# Changing a nanobody's interface with a DUF4406 protein

The target was a DUF4406 domain-containing protein: MKRVYLATPITSVPETQRQTIVRWCHWYIQNALADKDVFCPAIEYDTRWANGPAQTEDDLIAIRDRSWAKLDSSDELHVLHPDLSTNAAIEFGYAMGLNLEKVVVIAFAEWLKGTLKNYRLRLLMHKSTVEFKSHSLAELGLVSTNH

The starting binder was a nanobody: QVQLVESGGGLVQAGGSLRLSCAVSGRTDGVTAYGWFRQAPGKEREFVATILRKSGITLYADSVKGRFTISRDTAKNMVFLQMNSLKIEDTALYYCAVVDSFLSTIPTKEEEYDYWGQGTQVTVSS

Modelled complex:
């Protein structure tokens, strides 16, 4: 069974966006990664940080060390919107250095703004093992269709 | 189904050097980390060193830091322990081990390791 790290923005986005990301994570794991062993920090942190963010430098160091061990032991990285999270972008860069067999960069169509932002994401994808995907939140039923 | 066979143990004078080797065979594509442990007579097995398969990041027990070096050859599925400036207290049975799972952290505890060799004896004399 392939091991997958599913990286997303967590604390770097407004709460409503974070809730949308968590709902998408559940859908993506069930529908795109059903046959894989998935580590998803957003789902774990949603249950762990419900009462507030990490408060100490030691908390942050522990989270980082766990995430990097998970990445080191992963076969694939799937990363949502690394343009919206310094941690997600760093994790993407680390995964590229590890030569994981598969890296998938994902963006929500509704959150893409400006061609330059999309171009920057694509510049990080110079290896044949890097794939870019765009998902529509409207088509997934994660936003209102009333407009 | 991973098998590990250690070699390179023996008798050495204090201050001397030894290089241990571990051949890892079987279904190795899931291996994520390699480690060395040791057990002195009458003591519990203790962590010596670990190396992560992909990144090559290493971690050492304080008692061996600066004297021992772990390395690996992922193409040959080999892991090594270079032991320099050996002391009498380094006398132990040395075990190679591997992790065949998602890592929660850099693995330093024996319960984190899935497969073990039978060990190779290192004896340091005065």

The site centered on a helix spanning target D65 to S73, together with strand residues such as R3, D37 and F39. From the binder, CDR1 touched target R3 and S73, CDR2 gathered around target D72, and CDR3 reached both helix and strands. Numbering ran sequentially along each chain, without an antibody scheme.

Every structure and every shift in binding came from prediction, not measurement. Each step changed the parent sequence, meaning the best design up to that point.

## Step 1: L103I

We began in CDR3, where binder L103 rested against target A69 and S73 and made a backbone hydrogen bond to S73. With isoleucine there, predicted binding was essentially unchanged, and leucine stayed.

I103 preserved those contacts and added a backbone-to-backbone hydrogen bond with target K70. In this setting, the two hydrophobic isomers seemed to serve about equally well.

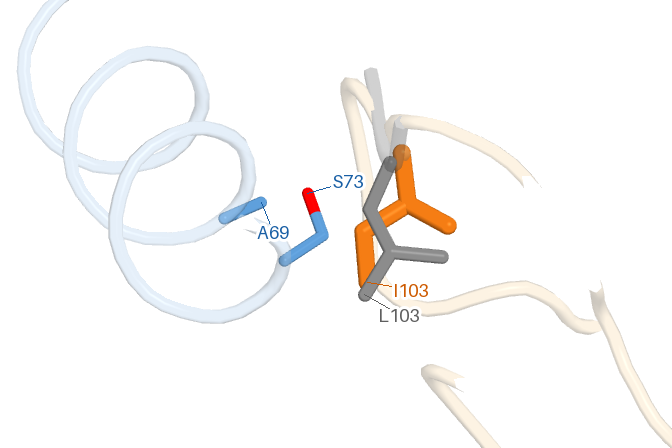
L103I is shown beside target A69 and S73, with the old side chain gray, the new one orange and target residues blue. These views use one predicted model apiece and draw its polar contacts as dashes; only those that persist from model to model count as bonds in the text.

## Step 2: S55R

Binder S55, in CDR2, hydrogen-bonded to target D72 through both backbone and side chain. When it became arginine, predicted binding was far weaker, and the change was dropped.

The arginine could not be placed reliably, so there were no new contacts to interpret. Perhaps a long side chain, even one of complementary charge, could not reproduce serine's close fit to the aspartate.

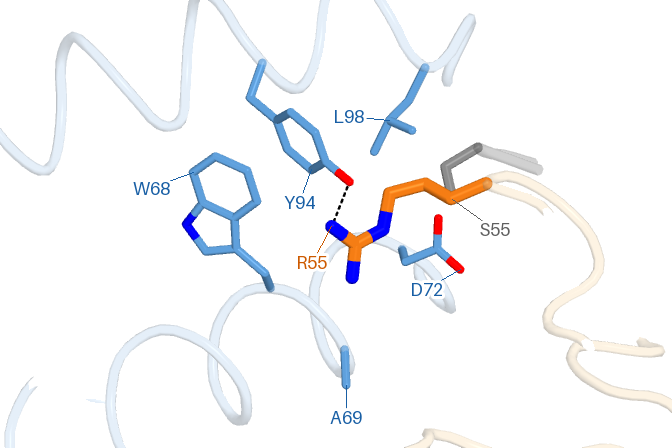
S55R is shown with target W68, A69, D72, Y94 and L98.

## Step 3: T32Y

In CDR1, tyrosine replaced binder T32, which lay against target S73. Predicted affinity decreased, so threonine remained.

Y32 touched both target D72 and S73, and nearby contacts shifted. Binder K54 traded packing on D72 for a hydrogen bond to its backbone, and binder F102 and S104 gained contacts with target K70. However, binder L103 lost its packing on target A69 and S73. The bulky ring may have disturbed more than it contributed.

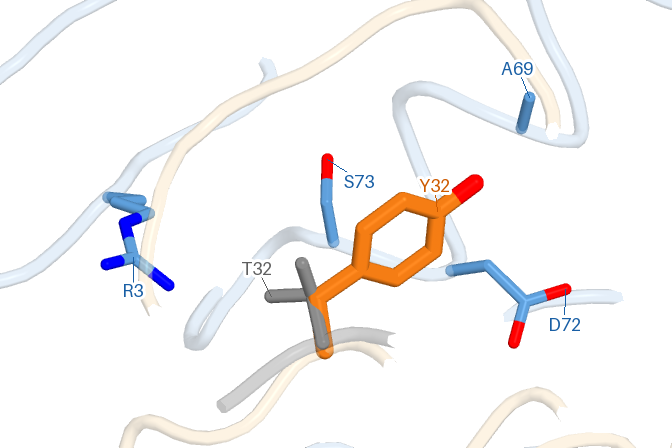
T32Y appears alongside target R3, A69, D72 and S73.

## Step 4: S101R

Binder S101, in CDR3, only grazed target R3 and S73. Changing it to arginine left predicted affinity about level, and the parent sequence stood.

R101 made the same marginal contacts, suggesting that neither side chain did much at the interface.

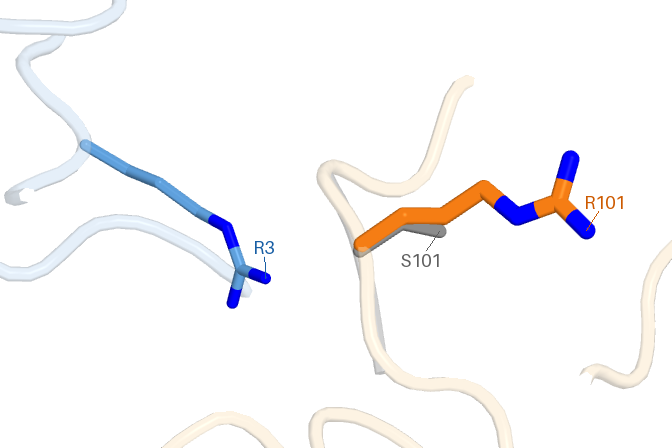
S101R is drawn near target R3.

## Step 5: S104D

Further along CDR3, aspartate replaced binder S104, which had little contact with nearby target R66, A69 and K70. Predicted binding was stronger, and S104D entered the parent sequence.

D104 formed salt bridges with both R66 and K70. These basic residues sat about one helical turn apart, and giving them a shared negative partner probably explained the gain.

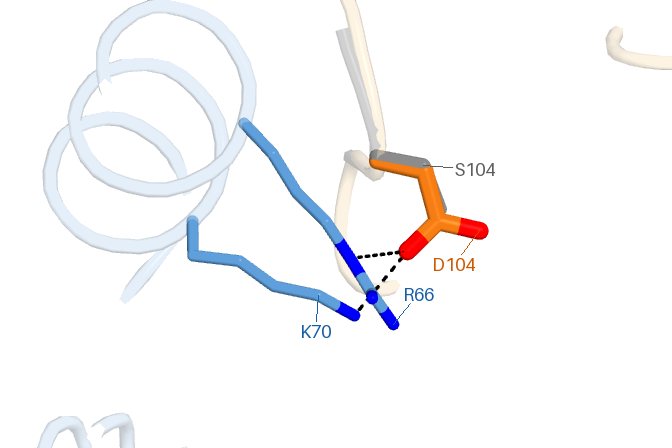
S104D is shown with target R66 and K70.

## Step 6: S101P

Binder S101, still only brushing target R3 and S73, next became proline. The result was far inferior by the score and was discarded.

No dependable pose emerged for the proline. Since arginine had been tolerated, the backbone was a plausible culprit: proline restricts its angles and removes an amide hydrogen, which could have distorted CDR3.

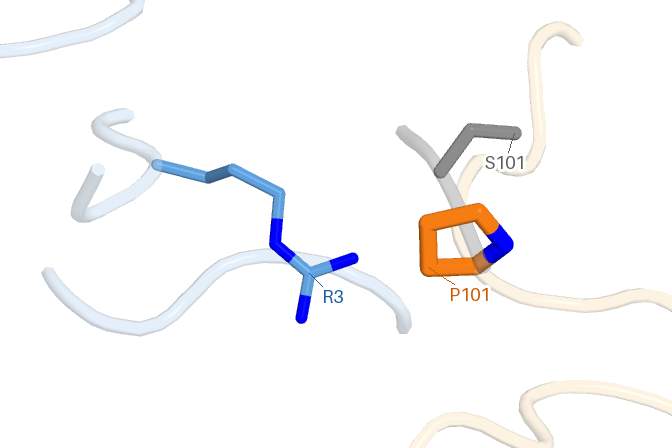
S101P appears beside target R3.

## Step 7: I57R

Back in CDR2, binder I57 made only glancing contact with target D72 and Y94. With arginine in its place, predicted affinity increased, and I57R was carried forward alongside S104D.

R57 formed a salt bridge with D72. Unlike position 55, this position apparently let arginine reach the aspartate without sacrificing existing hydrogen bonds.

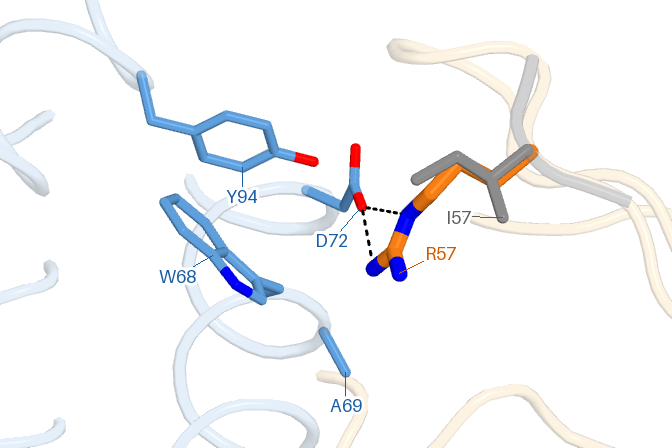
I57R is drawn with target W68, A69, D72 and Y94.

## Step 8: L103S

Serine then replaced binder L103, the CDR3 residue lying against target A69 and S73. Predicted binding was reduced, and leucine was retained.

S103 kept the backbone hydrogen bond to S73 and added one with target K70, but the packing disappeared. Binder F102 gained a backbone hydrogen bond to K70, while binder D104 gained packing on target R66 and lost its K70 salt bridge. The additions apparently could not offset those losses.

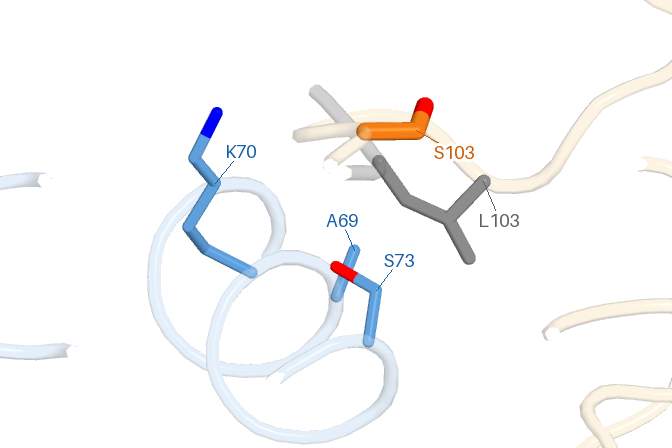
L103S is shown beside target A69, K70 and S73.

## Step 9: F102H

Binder F102, in CDR3, nestled among target R3, V4, D37, F39, K70, S73 and S74. Changing it to histidine made predicted binding much weaker, so phenylalanine stayed.

H102 still touched R3, K70 and S73, and it hydrogen-bonded to S74 and the K70 backbone. Its packing no longer included V4, D37, F39 or S74. The smaller, more polar ring probably filled this pocket poorly.

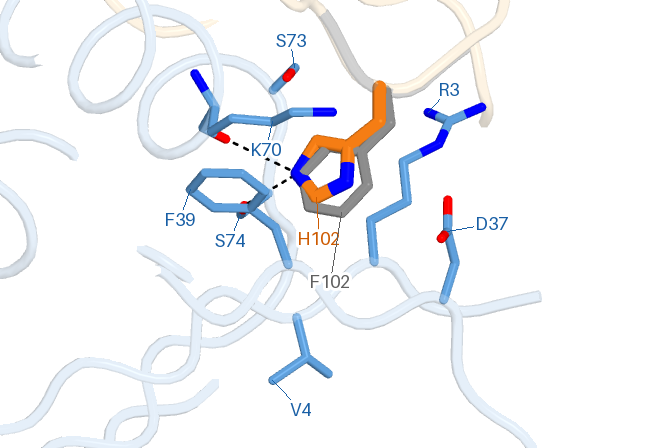
F102H appears among target R3, V4, D37, F39, K70, S73 and S74.

## Step 10: F102L

The same binder phenylalanine, spanning the target's helix and strands, was changed to leucine. Predicted affinity decreased sharply, and the parent sequence was kept.

L102 packed against only target R3 and S73. Hydrophobic character alone seemed insufficient, and together with histidine, this pointed to a need for a large ring.

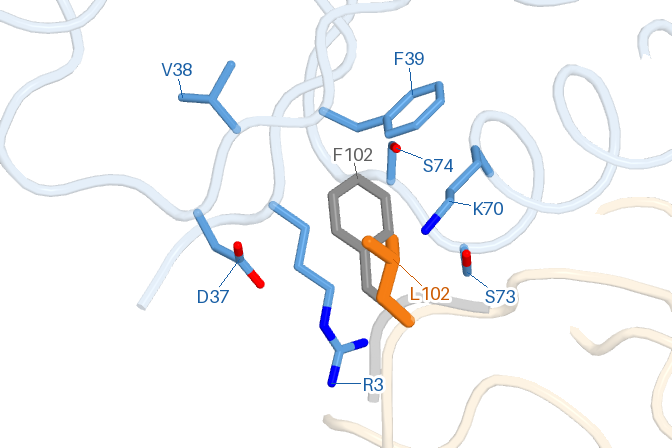
F102L is drawn with target R3, D37, V38, F39, K70, S73 and S74.

## Step 11: S101W

Tryptophan took the place of binder S101, at the fringe of target R3 and S73. Predicted binding was greatly reduced, and serine remained.

W101 reached target D37, but binder F102 lost its packing on target S73 and S74, and binder R57 lost its salt bridge to target D72. Unlike flexible arginine, the rigid ring may have pushed the loops out of position.

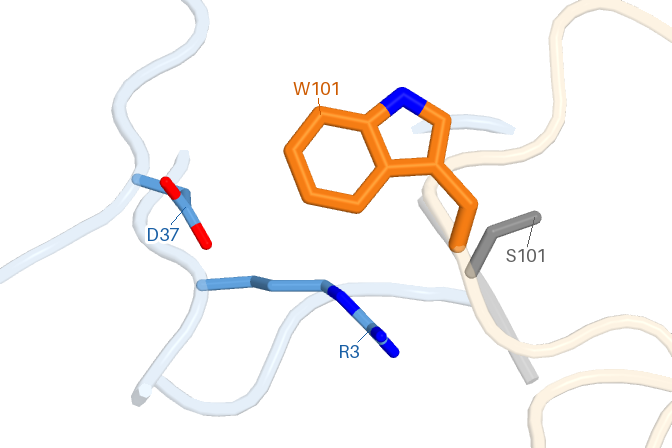
S101W is shown with target R3 and D37.

## Step 12: S101Q

Next, binder S101, with its faint contacts to target R3 and S73, became glutamine. The design was comparable by the score, and the change was not adopted.

Q101 remained just as peripheral. The position thus seemed to accept small or flexible polar residues, but not a constrained backbone or rigid bulk.

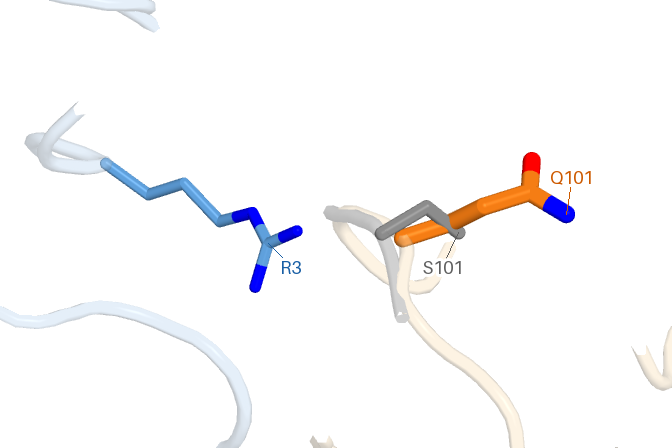
S101Q appears near target R3.

## Step 13: F102W

Tryptophan replaced binder F102 in the pocket lined by target R3, V4, D37, F39, K70, S73 and S74. Predicted binding improved, and F102W joined the parent sequence.

W102 kept all those contacts, reached target V38 and hydrogen-bonded to D37. Next door, binder L103 gained a backbone-to-backbone hydrogen bond with K70. The indole likely filled the pocket more completely while supplying a donor that phenylalanine lacked.

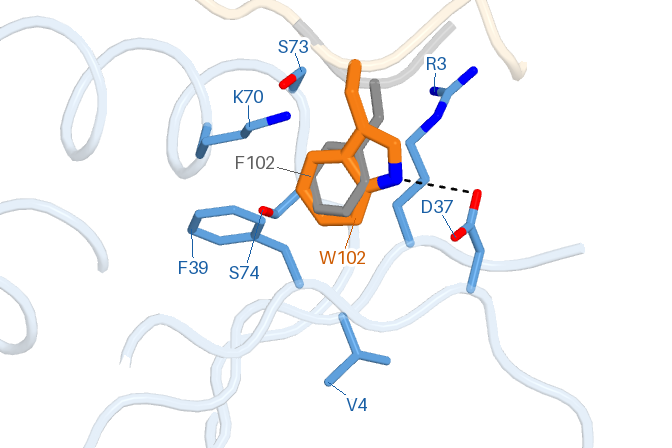
F102W is shown among target R3, V4, D37, F39, K70, S73 and S74.

## Step 14: L103I

Isoleucine again replaced binder L103, which now combined packing on target A69 and S73 with backbone hydrogen bonds to target K70 and S73. Predicted binding was weaker, so leucine stayed.

I103 kept the A69 contact and the S73 hydrogen bond, but lost the S73 packing and the K70 bond. Its branching near the backbone, tolerated in step 1, may have been harder to accommodate between binder W102 and D104.

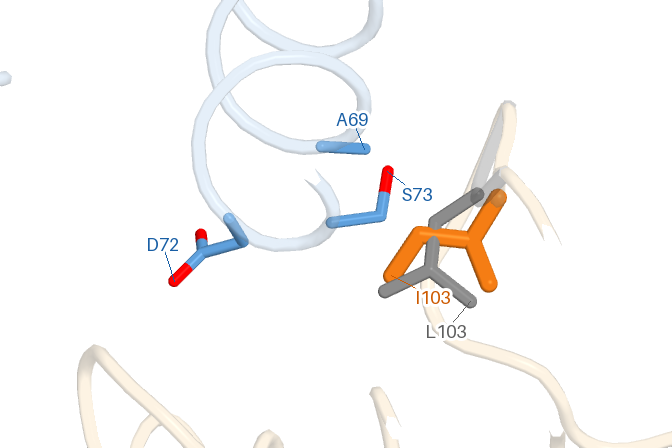
L103I is drawn beside target A69, D72 and S73.

## Step 15: K54I

In CDR2, binder K54 leaned on target L100. Changing it to isoleucine brought a large decrease in predicted affinity, and lysine was retained.

I54 only skimmed target D72, S73, S74, L98, N99 and L100, and binder S55 lost its hydrogen bonds to D72. The branched side chain may have displaced the loop. As in step 2, a large penalty accompanied a disturbance of S55.

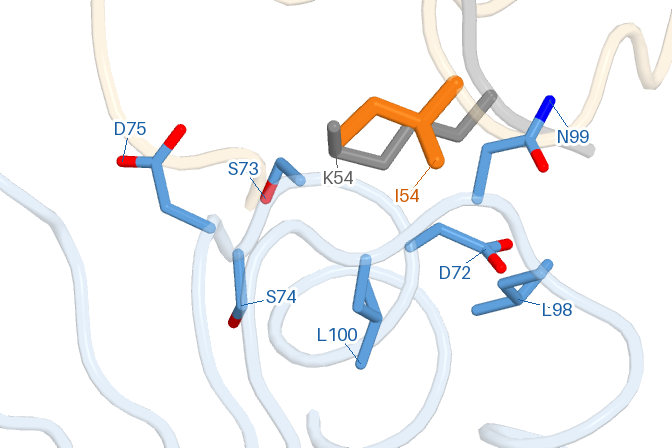
K54I appears with target D72, S73, S74, D75, L98, N99 and L100.

## Step 16: G30S

Binder G30, in CDR1, hydrogen-bonded to target R3 through its backbone. With serine there, predicted binding was about the same, and glycine stayed.

S30 made the same bond, which presumably did not depend on the side chain.

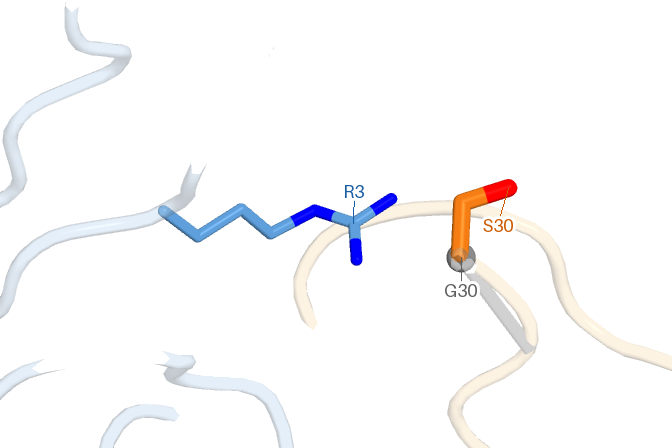
G30S is shown beside target R3.

## The resulting design: I57R/F102W/D104 from S104D

The best design overall carried I57R/F102W/S104D: QVQLVESGGGLVQAGGSLRLSCAVSGRTDGVTAYGWFRQAPGKEREFVATILRKSGRTLYADSVKGRFTISRDTAKNMVFLQMNSLKIEDTALYYCAVVDSWLDTIPTKEEEYDYWGQGTQVTVSS

Its predicted binding was far stronger than that of the starting nanobody, and its interface was modelled with confidence. In this complex, binder R57 also hydrogen-bonded to target Y94.

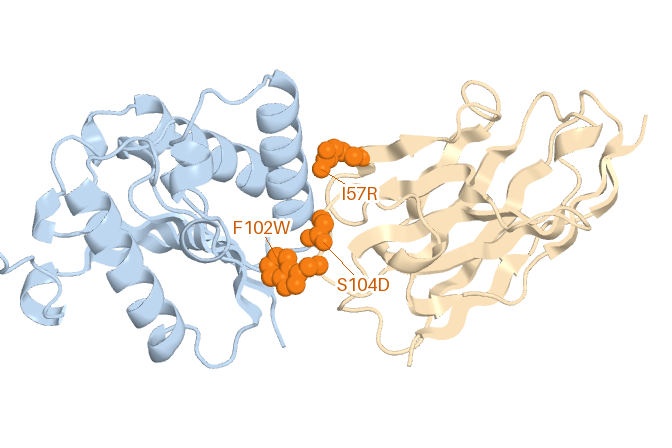
The whole complex is shown with the target pale blue, the binder pale orange and the I57R/F102W/S104D side chains as orange spheres.

## What this target wanted from a binder

In CDR3, the predictions favored a large aromatic residue at binder 102, with tryptophan best at spanning helix and strands while bonding to target D37. They favored leucine at 103, against target A69 and S73, and aspartate at 104, paired with target R66 and K70.

In CDR2, they favored surrounding target D72 with hydrogen bonds from binder S55 and a salt bridge from binder R57, with lysine retained at 54. Binder D100 and the G30 backbone held target R3, although D100 was never varied.

The predictions argued against smaller side chains at binder 102, serine at 103, tyrosine at 32, arginine at 55, and proline or tryptophan at 101. They also disfavored isoleucine at 54 and, in the final background, at 103. Overall, they favored new contacts that left the existing ones intact.